Designing a minibinder against a large polyvalent protein associated domain

How can a small helical protein grip a surface where acidic side chains, which favor water, lie among nonpolar ones, which favor burial? That is the problem posed by this site, a patch of strands and loops on a bacterial large polyvalent protein associated domain-containing protein.

Target sequence: MMYPYMTLADETEIVHSQIIEKDGMRKVIVNFERPTEDGFDSARCELPDYKWTERQGYSDEEIAMFEELLHNNAHLLYRYAENGGIQIA

Starting binder, 65 residues: SSPSEREAFQKAMEAFNARFRKLVGKAKEEIAKAGGKDREEAEAALQELLRELREEHREIFEANQ

Backbone model:
Amino acid sequence: MMYPYMTLADETEIVHSQIIEKDGMRKVIVNFERPTEDGFDSARCELPDYKWTERQGYSDEEIAMFEELLHNNAHLLYRYAENGGIQIA
Amino acid sequence: SSPSEREAFQKAMEAFNARFRKLVGKAKEEIAKAGGKDREEAEAALQELLRELREEHREIFEANQ
């Protein structure tokens, strides 16, 4: 189950998983998906190691910006992953 | 993944992209024709369609992981 987190100005939707406990680590999977004329650009990153496991259509510069965004947002992504996504109020 | 899994993924993605182009193209044509409240409704329909297509896109990757 992926939960919405943020939509960027270029229409990239950022979504995240629940906490995944694997190999003694608490992981969060983050997907980036942008609609194009012919389908989606997509990228997938595993926290806490910042391991990029999928990339289609995004440039190196865009991936670098996403990685910086993840560093700045990791605490919220983990908090929301514990609680089943973004909470209102 | 195995060679047959990669082929199934490529075929599924090609079919998805063809369907995406057709459905999103039609939805954008409806927006272009619409005015006023009808345009707002057509734009909301495109956003709902995109939400559904995002789910389908994720399923293709999950099935071929």

All structures and binding outcomes here are computed, not measured. Each trial makes one replacement in the binder and is compared with the reference, meaning the best design so far.

1. Does F16D send predicted binding up, down, or neither? Far down. F16, in the binder's first helix, rests against target F40, and with aspartate there the model finds no reliable binding pose. A short, charged side chain is probably a poor partner for that nonpolar ring.

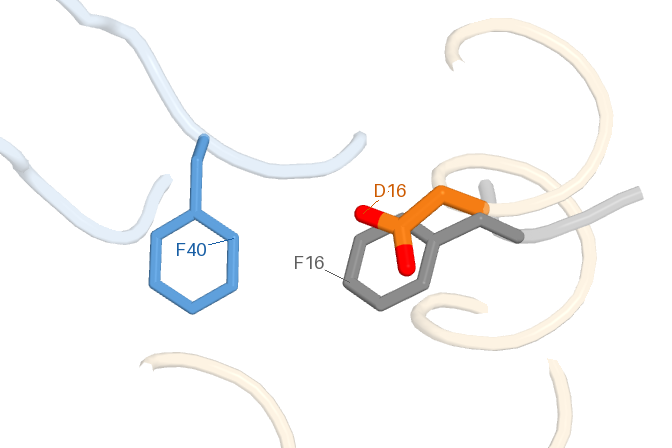
F16D beside target F40, with the old side chain in gray, the new one in orange and the target in blue. These views use one predicted model apiece and draw its polar contacts as dashes; the text counts only contacts that most of the models share.

2. Should F20V count as a predicted gain of binding? No, it is a large loss. F20, also in the first helix, lies across target E37, D38, G39 and F40, whereas the valine variant cannot be placed with confidence. Valine is nonpolar too, but presumably too small to cover this stretch.

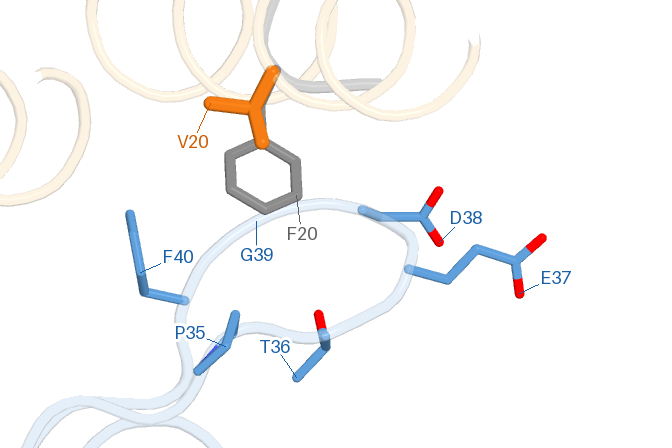
F20V laid onto the reference pose, with target residues P35 through F40.

3. Is R54V worth making? Probably not, as binding is predicted to fall sharply. From the second helix, binder R54 contacts target F40 and forms a salt bridge with target E13. Valine has neither the reach nor the charge, which may explain why no convincing complex emerges.

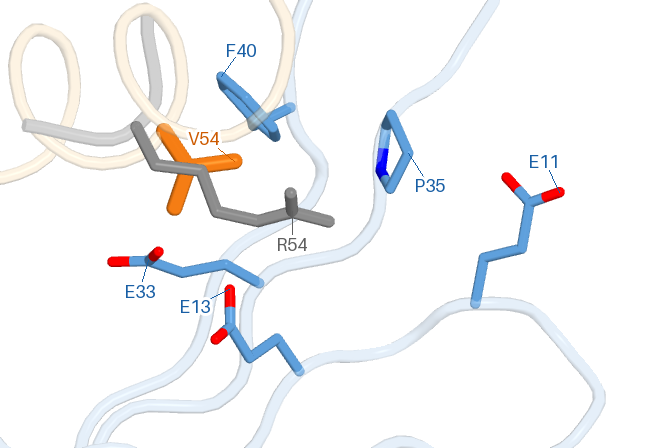
R54V laid onto the reference pose, near target E13, E33 and F40.

4. Does the L23E variant lose predicted affinity? No, it stays about the same. Neither side chain at this first-helix position touches the target steadily, so the added charge likely meets water. Binder F20 picks up a contact with target T36, but the starting design remains the reference.

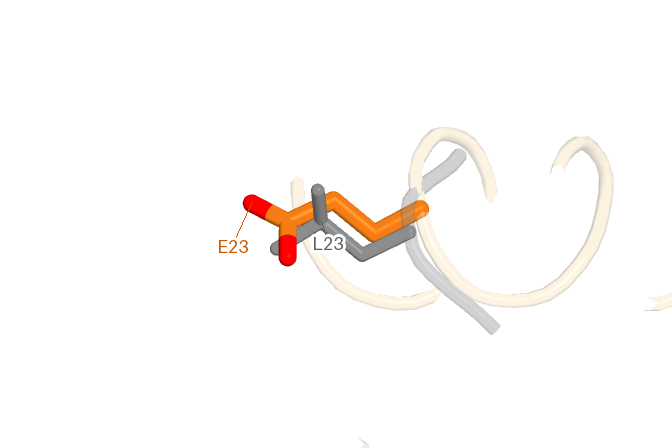
L23E, with no target residue close enough to be drawn.

5. How would F20Y change the interaction with the target? It is predicted to strengthen it. Tyrosine keeps the ring against target D38, G39 and F40, trades contact with E37 for T36, and hydrogen-bonds to the T36 backbone. Its hydroxyl plausibly adds an anchor while preserving the aromatic packing. F20Y is carried forward.

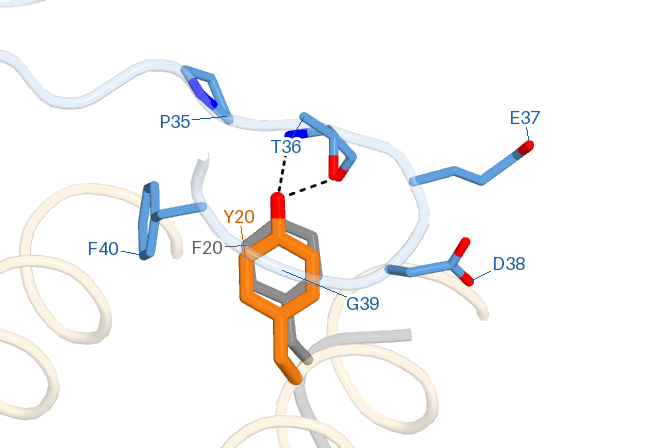
F20Y alongside target residues P35 through F40.

6. Is the R54M variant expected to bind more tightly than the new reference? No, far less tightly. Binder R54 now hydrogen-bonds to the backbone of target E33, besides meeting E13 and F40. Methionine leaves the pose uncertain, suggesting that a long, flexible chain is not enough without arginine's charged, hydrogen-bonding tip.

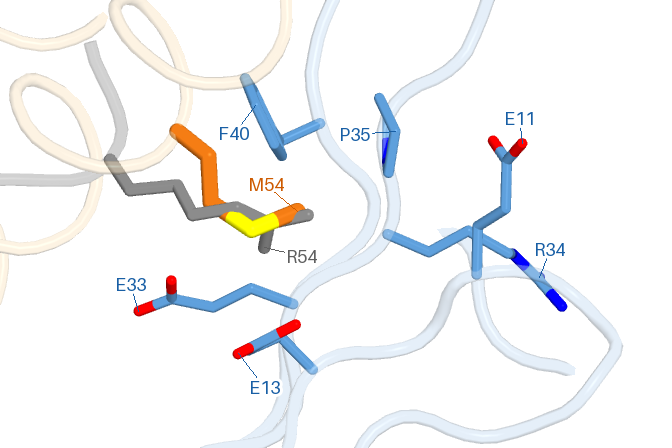
R54M near target E13, E33 and F40.

7. Is modelled binding up, down, or flat with F61T? Essentially flat. In the second helix, binder F61 leans on target E54, while threonine only grazes target R44. The ring appears to contribute little here, and the reference keeps F61.

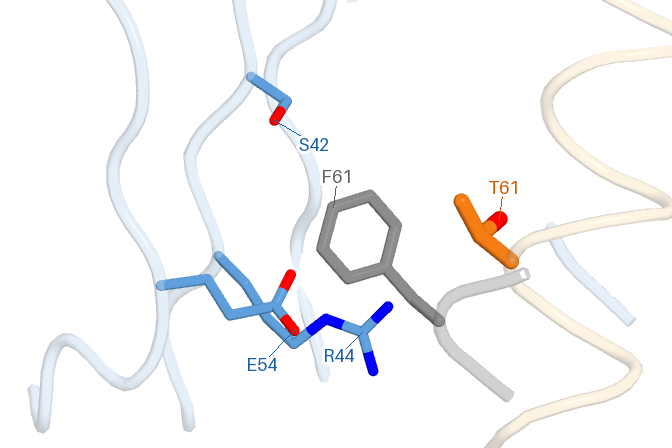
F61T with target S42, R44 and E54.

8. Does Y20M qualify as a computed gain of binding? No, it loses a great deal. Binder Y20 offers a flat ring and a hydrogen bond to target T36, while methionine gives no dependable pose. Together with F20V, this suggests that position 20 needs aromatic shape as well as nonpolar character.

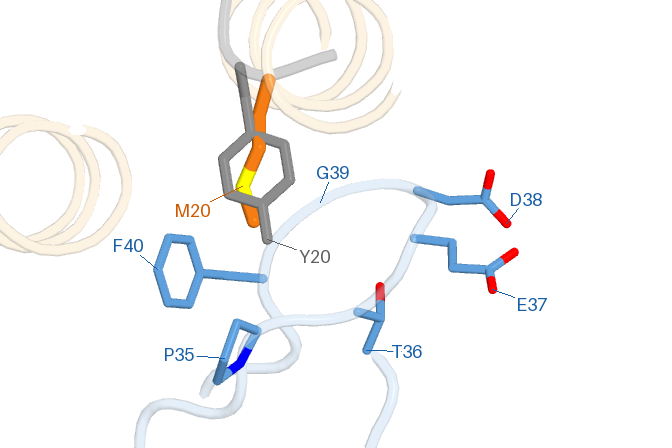
Y20M beside target residues P35 through F40.

9. Would R58W be worthwhile? Not for binding, where little change is expected. R58, in the binder's second helix, touches target M2 and forms salt bridges with E13 and E33. Tryptophan instead spreads over target M2, V15, N31 and E33, while binder H57 gains packing and a hydrogen bond with E33. These contacts may offset the lost charge pairs, and the reference is unchanged.

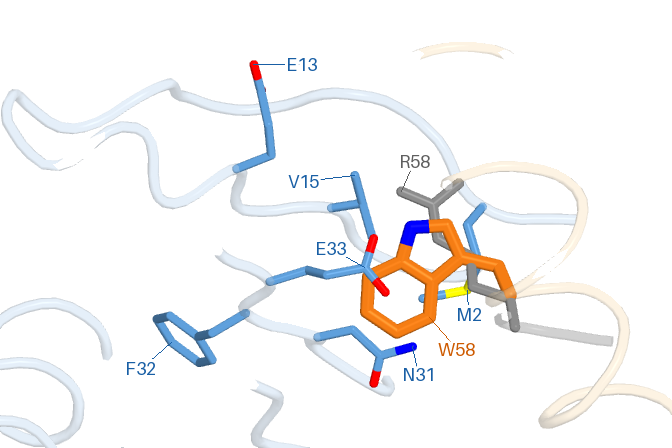
R58W among target M2, V15, N31 and E33.

10. Does R54H cost affinity in the prediction? Yes, a great deal. Arginine's contacts with target E13, E33 and F40 give way to an unresolved pose. Histidine can form hydrogen bonds, but being shorter and mostly neutral, it probably cannot span the same partners.

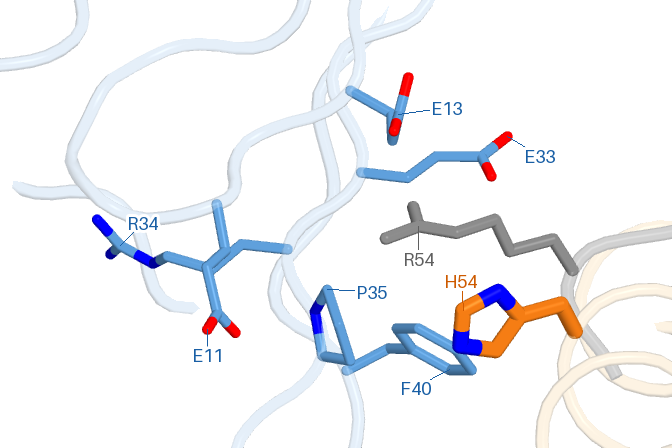
R54H near target E13, E33 and F40.

11. What would R54D do to the modelled interaction? It would weaken it severely, leaving no trustworthy pose. Aspartate puts a short acid where arginine pairs with target E13 and reaches E33 and F40. Repulsion may contribute, though the neutral replacements suggest that losing arginine is damaging enough.

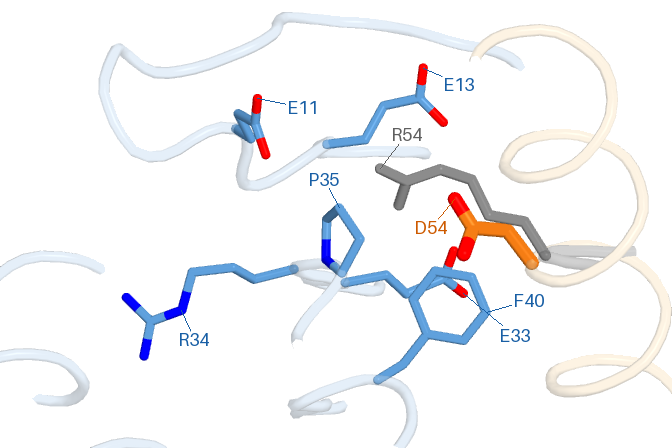
R54D laid onto the reference pose, near target E11, E13, E33 and F40.

12. Is the R58I variant predicted to bind more tightly than the reference? Yes, much more tightly. Isoleucine gives up the salt bridges to target E13 and E33 and nestles against M2, N31 and E33. Binder H57 gains a hydrogen bond to target E33, and binder R54 settles against E33 while losing its own E13 salt bridge. A compact, branched side chain seems to fit here and let its neighbors engage. R58I joins the reference.

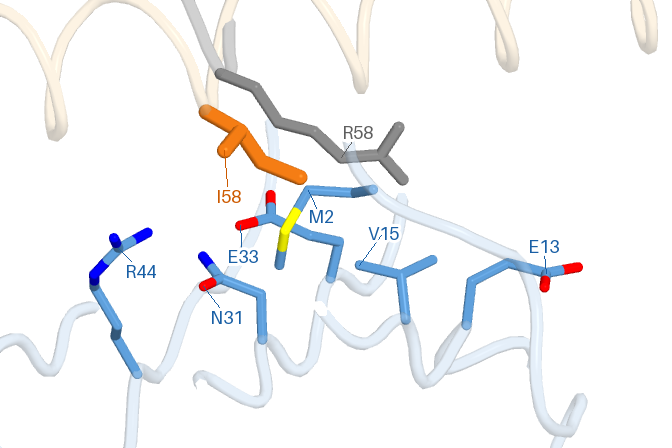
R58I among target M2, E13, N31 and E33.

13. Does predicted binding rise, fall, or hold with R21Y? It falls steeply. In the first helix, binder R21 lies against target D38 and forms a salt bridge with it, whereas tyrosine merely brushes E37 and D38. This acidic loop likely prefers a flexible, positive side chain to a neutral ring.

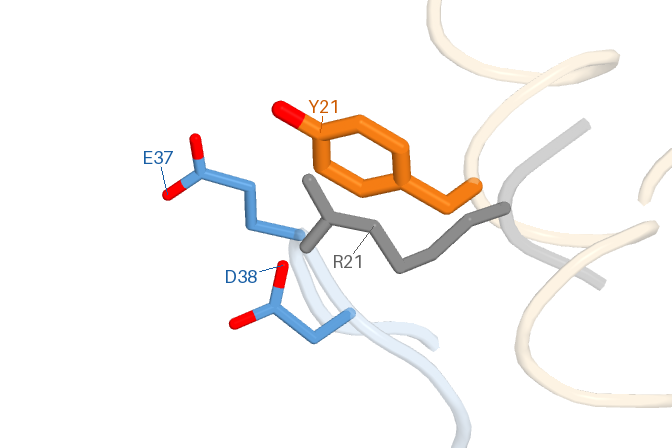
R21Y beside target E37 and D38.

14. Should I58M be considered a gain in expected binding? No, it is a loss. Isoleucine's steady packing against target M2, N31 and E33 becomes glancing contact with those residues, V15 and R44. Methionine is similar in size, so its greater flexibility may be what loosens the fit.

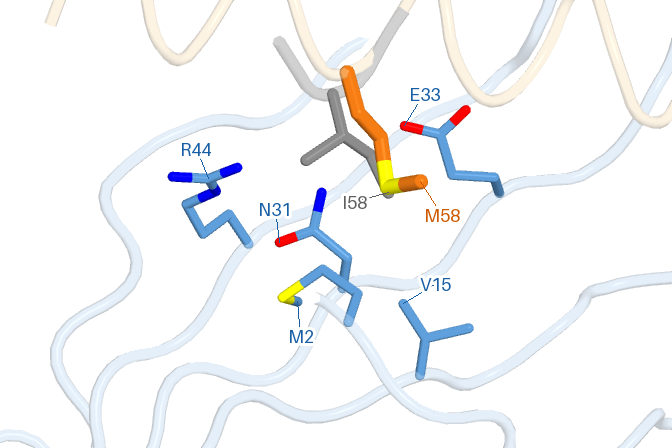
I58M among target M2, V15, N31, E33 and R44.

15. Is F61T worth making in the reference that carries I58? Probably, yes, as a gain in binding is predicted. The ring's contact with target E54 disappears and threonine finds no lasting partner, so the contacts do not explain the gain. The same replacement is neutral beside binder R58 in trial 7, showing that its effect depends on its neighbors. F61T is carried forward.

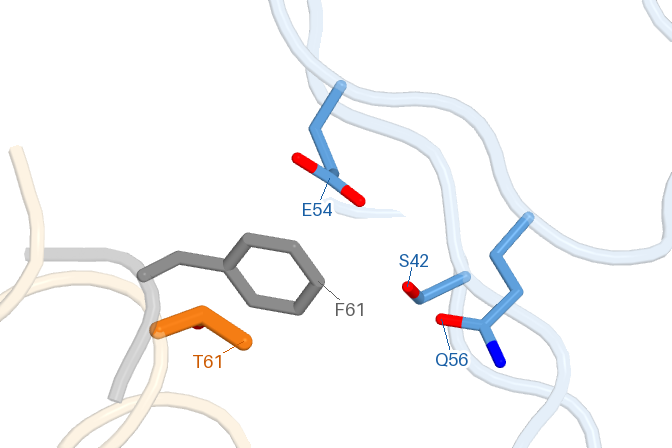
F61T with target S42, E54 and Q56.

16. Does R54H lose predicted affinity against this updated reference? Yes, heavily, and again the model cannot settle on a pose. Binder R54 here rests against target E13, E33 and F40 without a salt bridge, so its value probably extends beyond one charge pair to its length and shape.

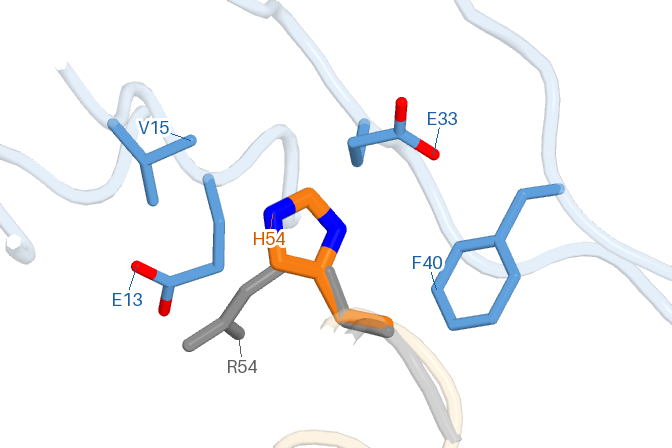
R54H laid onto the reference pose, near target E13, V15, E33 and F40.

17. How would I58S alter the interaction? It is predicted to weaken it greatly. Serine loses isoleucine's hold on target M2 and E33, and binder E62 loses its salt bridge to target R44. Binder R54 gains salt bridges to target E13 and E33 and a hydrogen bond to the E33 backbone, but these apparently cannot make up the difference.

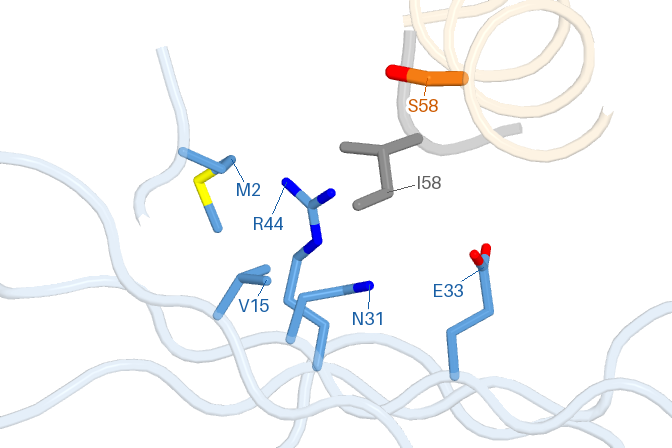
I58S among target M2, V15, N31, E33 and R44.

The best design comes from trial 15. It combines F20Y, R58I and F61T and is predicted to bind far better than the starting binder.

Final sequence: SSPSEREAFQKAMEAFNARYRKLVGKAKEEIAKAGGKDREEAEAALQELLRELREEHIEITEANQ

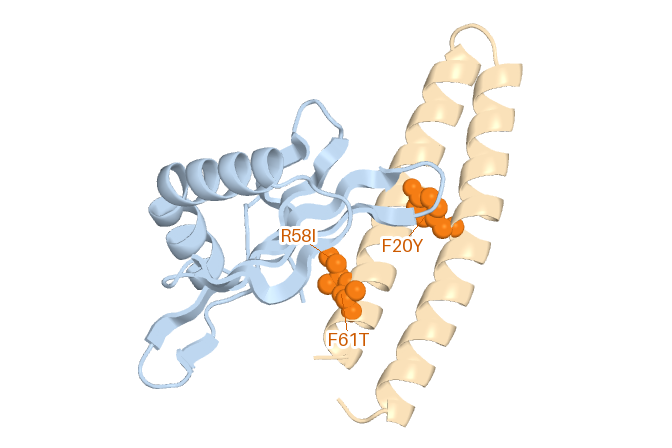
The final complex, with the target in pale blue, the binder in pale orange and the side chains from F20Y, R58I and F61T as orange spheres.

What does this target want from a binder? The predictions favor a cluster around target F40, made of binder F16, Y20, L53, R54 and H57. Position 20 does best with an aromatic ring, especially tyrosine, which also reaches the target's T36 backbone. Arginine is favored at 21, beside target D38, and at 54, where every replacement tried fares far worse. Position 58 favors compact, branched isoleucine against target M2 and E33, and with it in place, threonine is preferred to phenylalanine at 61. Binder L50 against target P35, the H57 hydrogen bond to target E33 and the E62 salt bridge to target R44 complete the modelled interface, though no trial tests them directly.

The predictions argue against aspartate at 16, non-aromatic residues at 20, tyrosine at 21, giving up arginine at 54, and serine or methionine at 58. Although the site is acidic, they reward a close fit at position 58 more than additional salt bridges.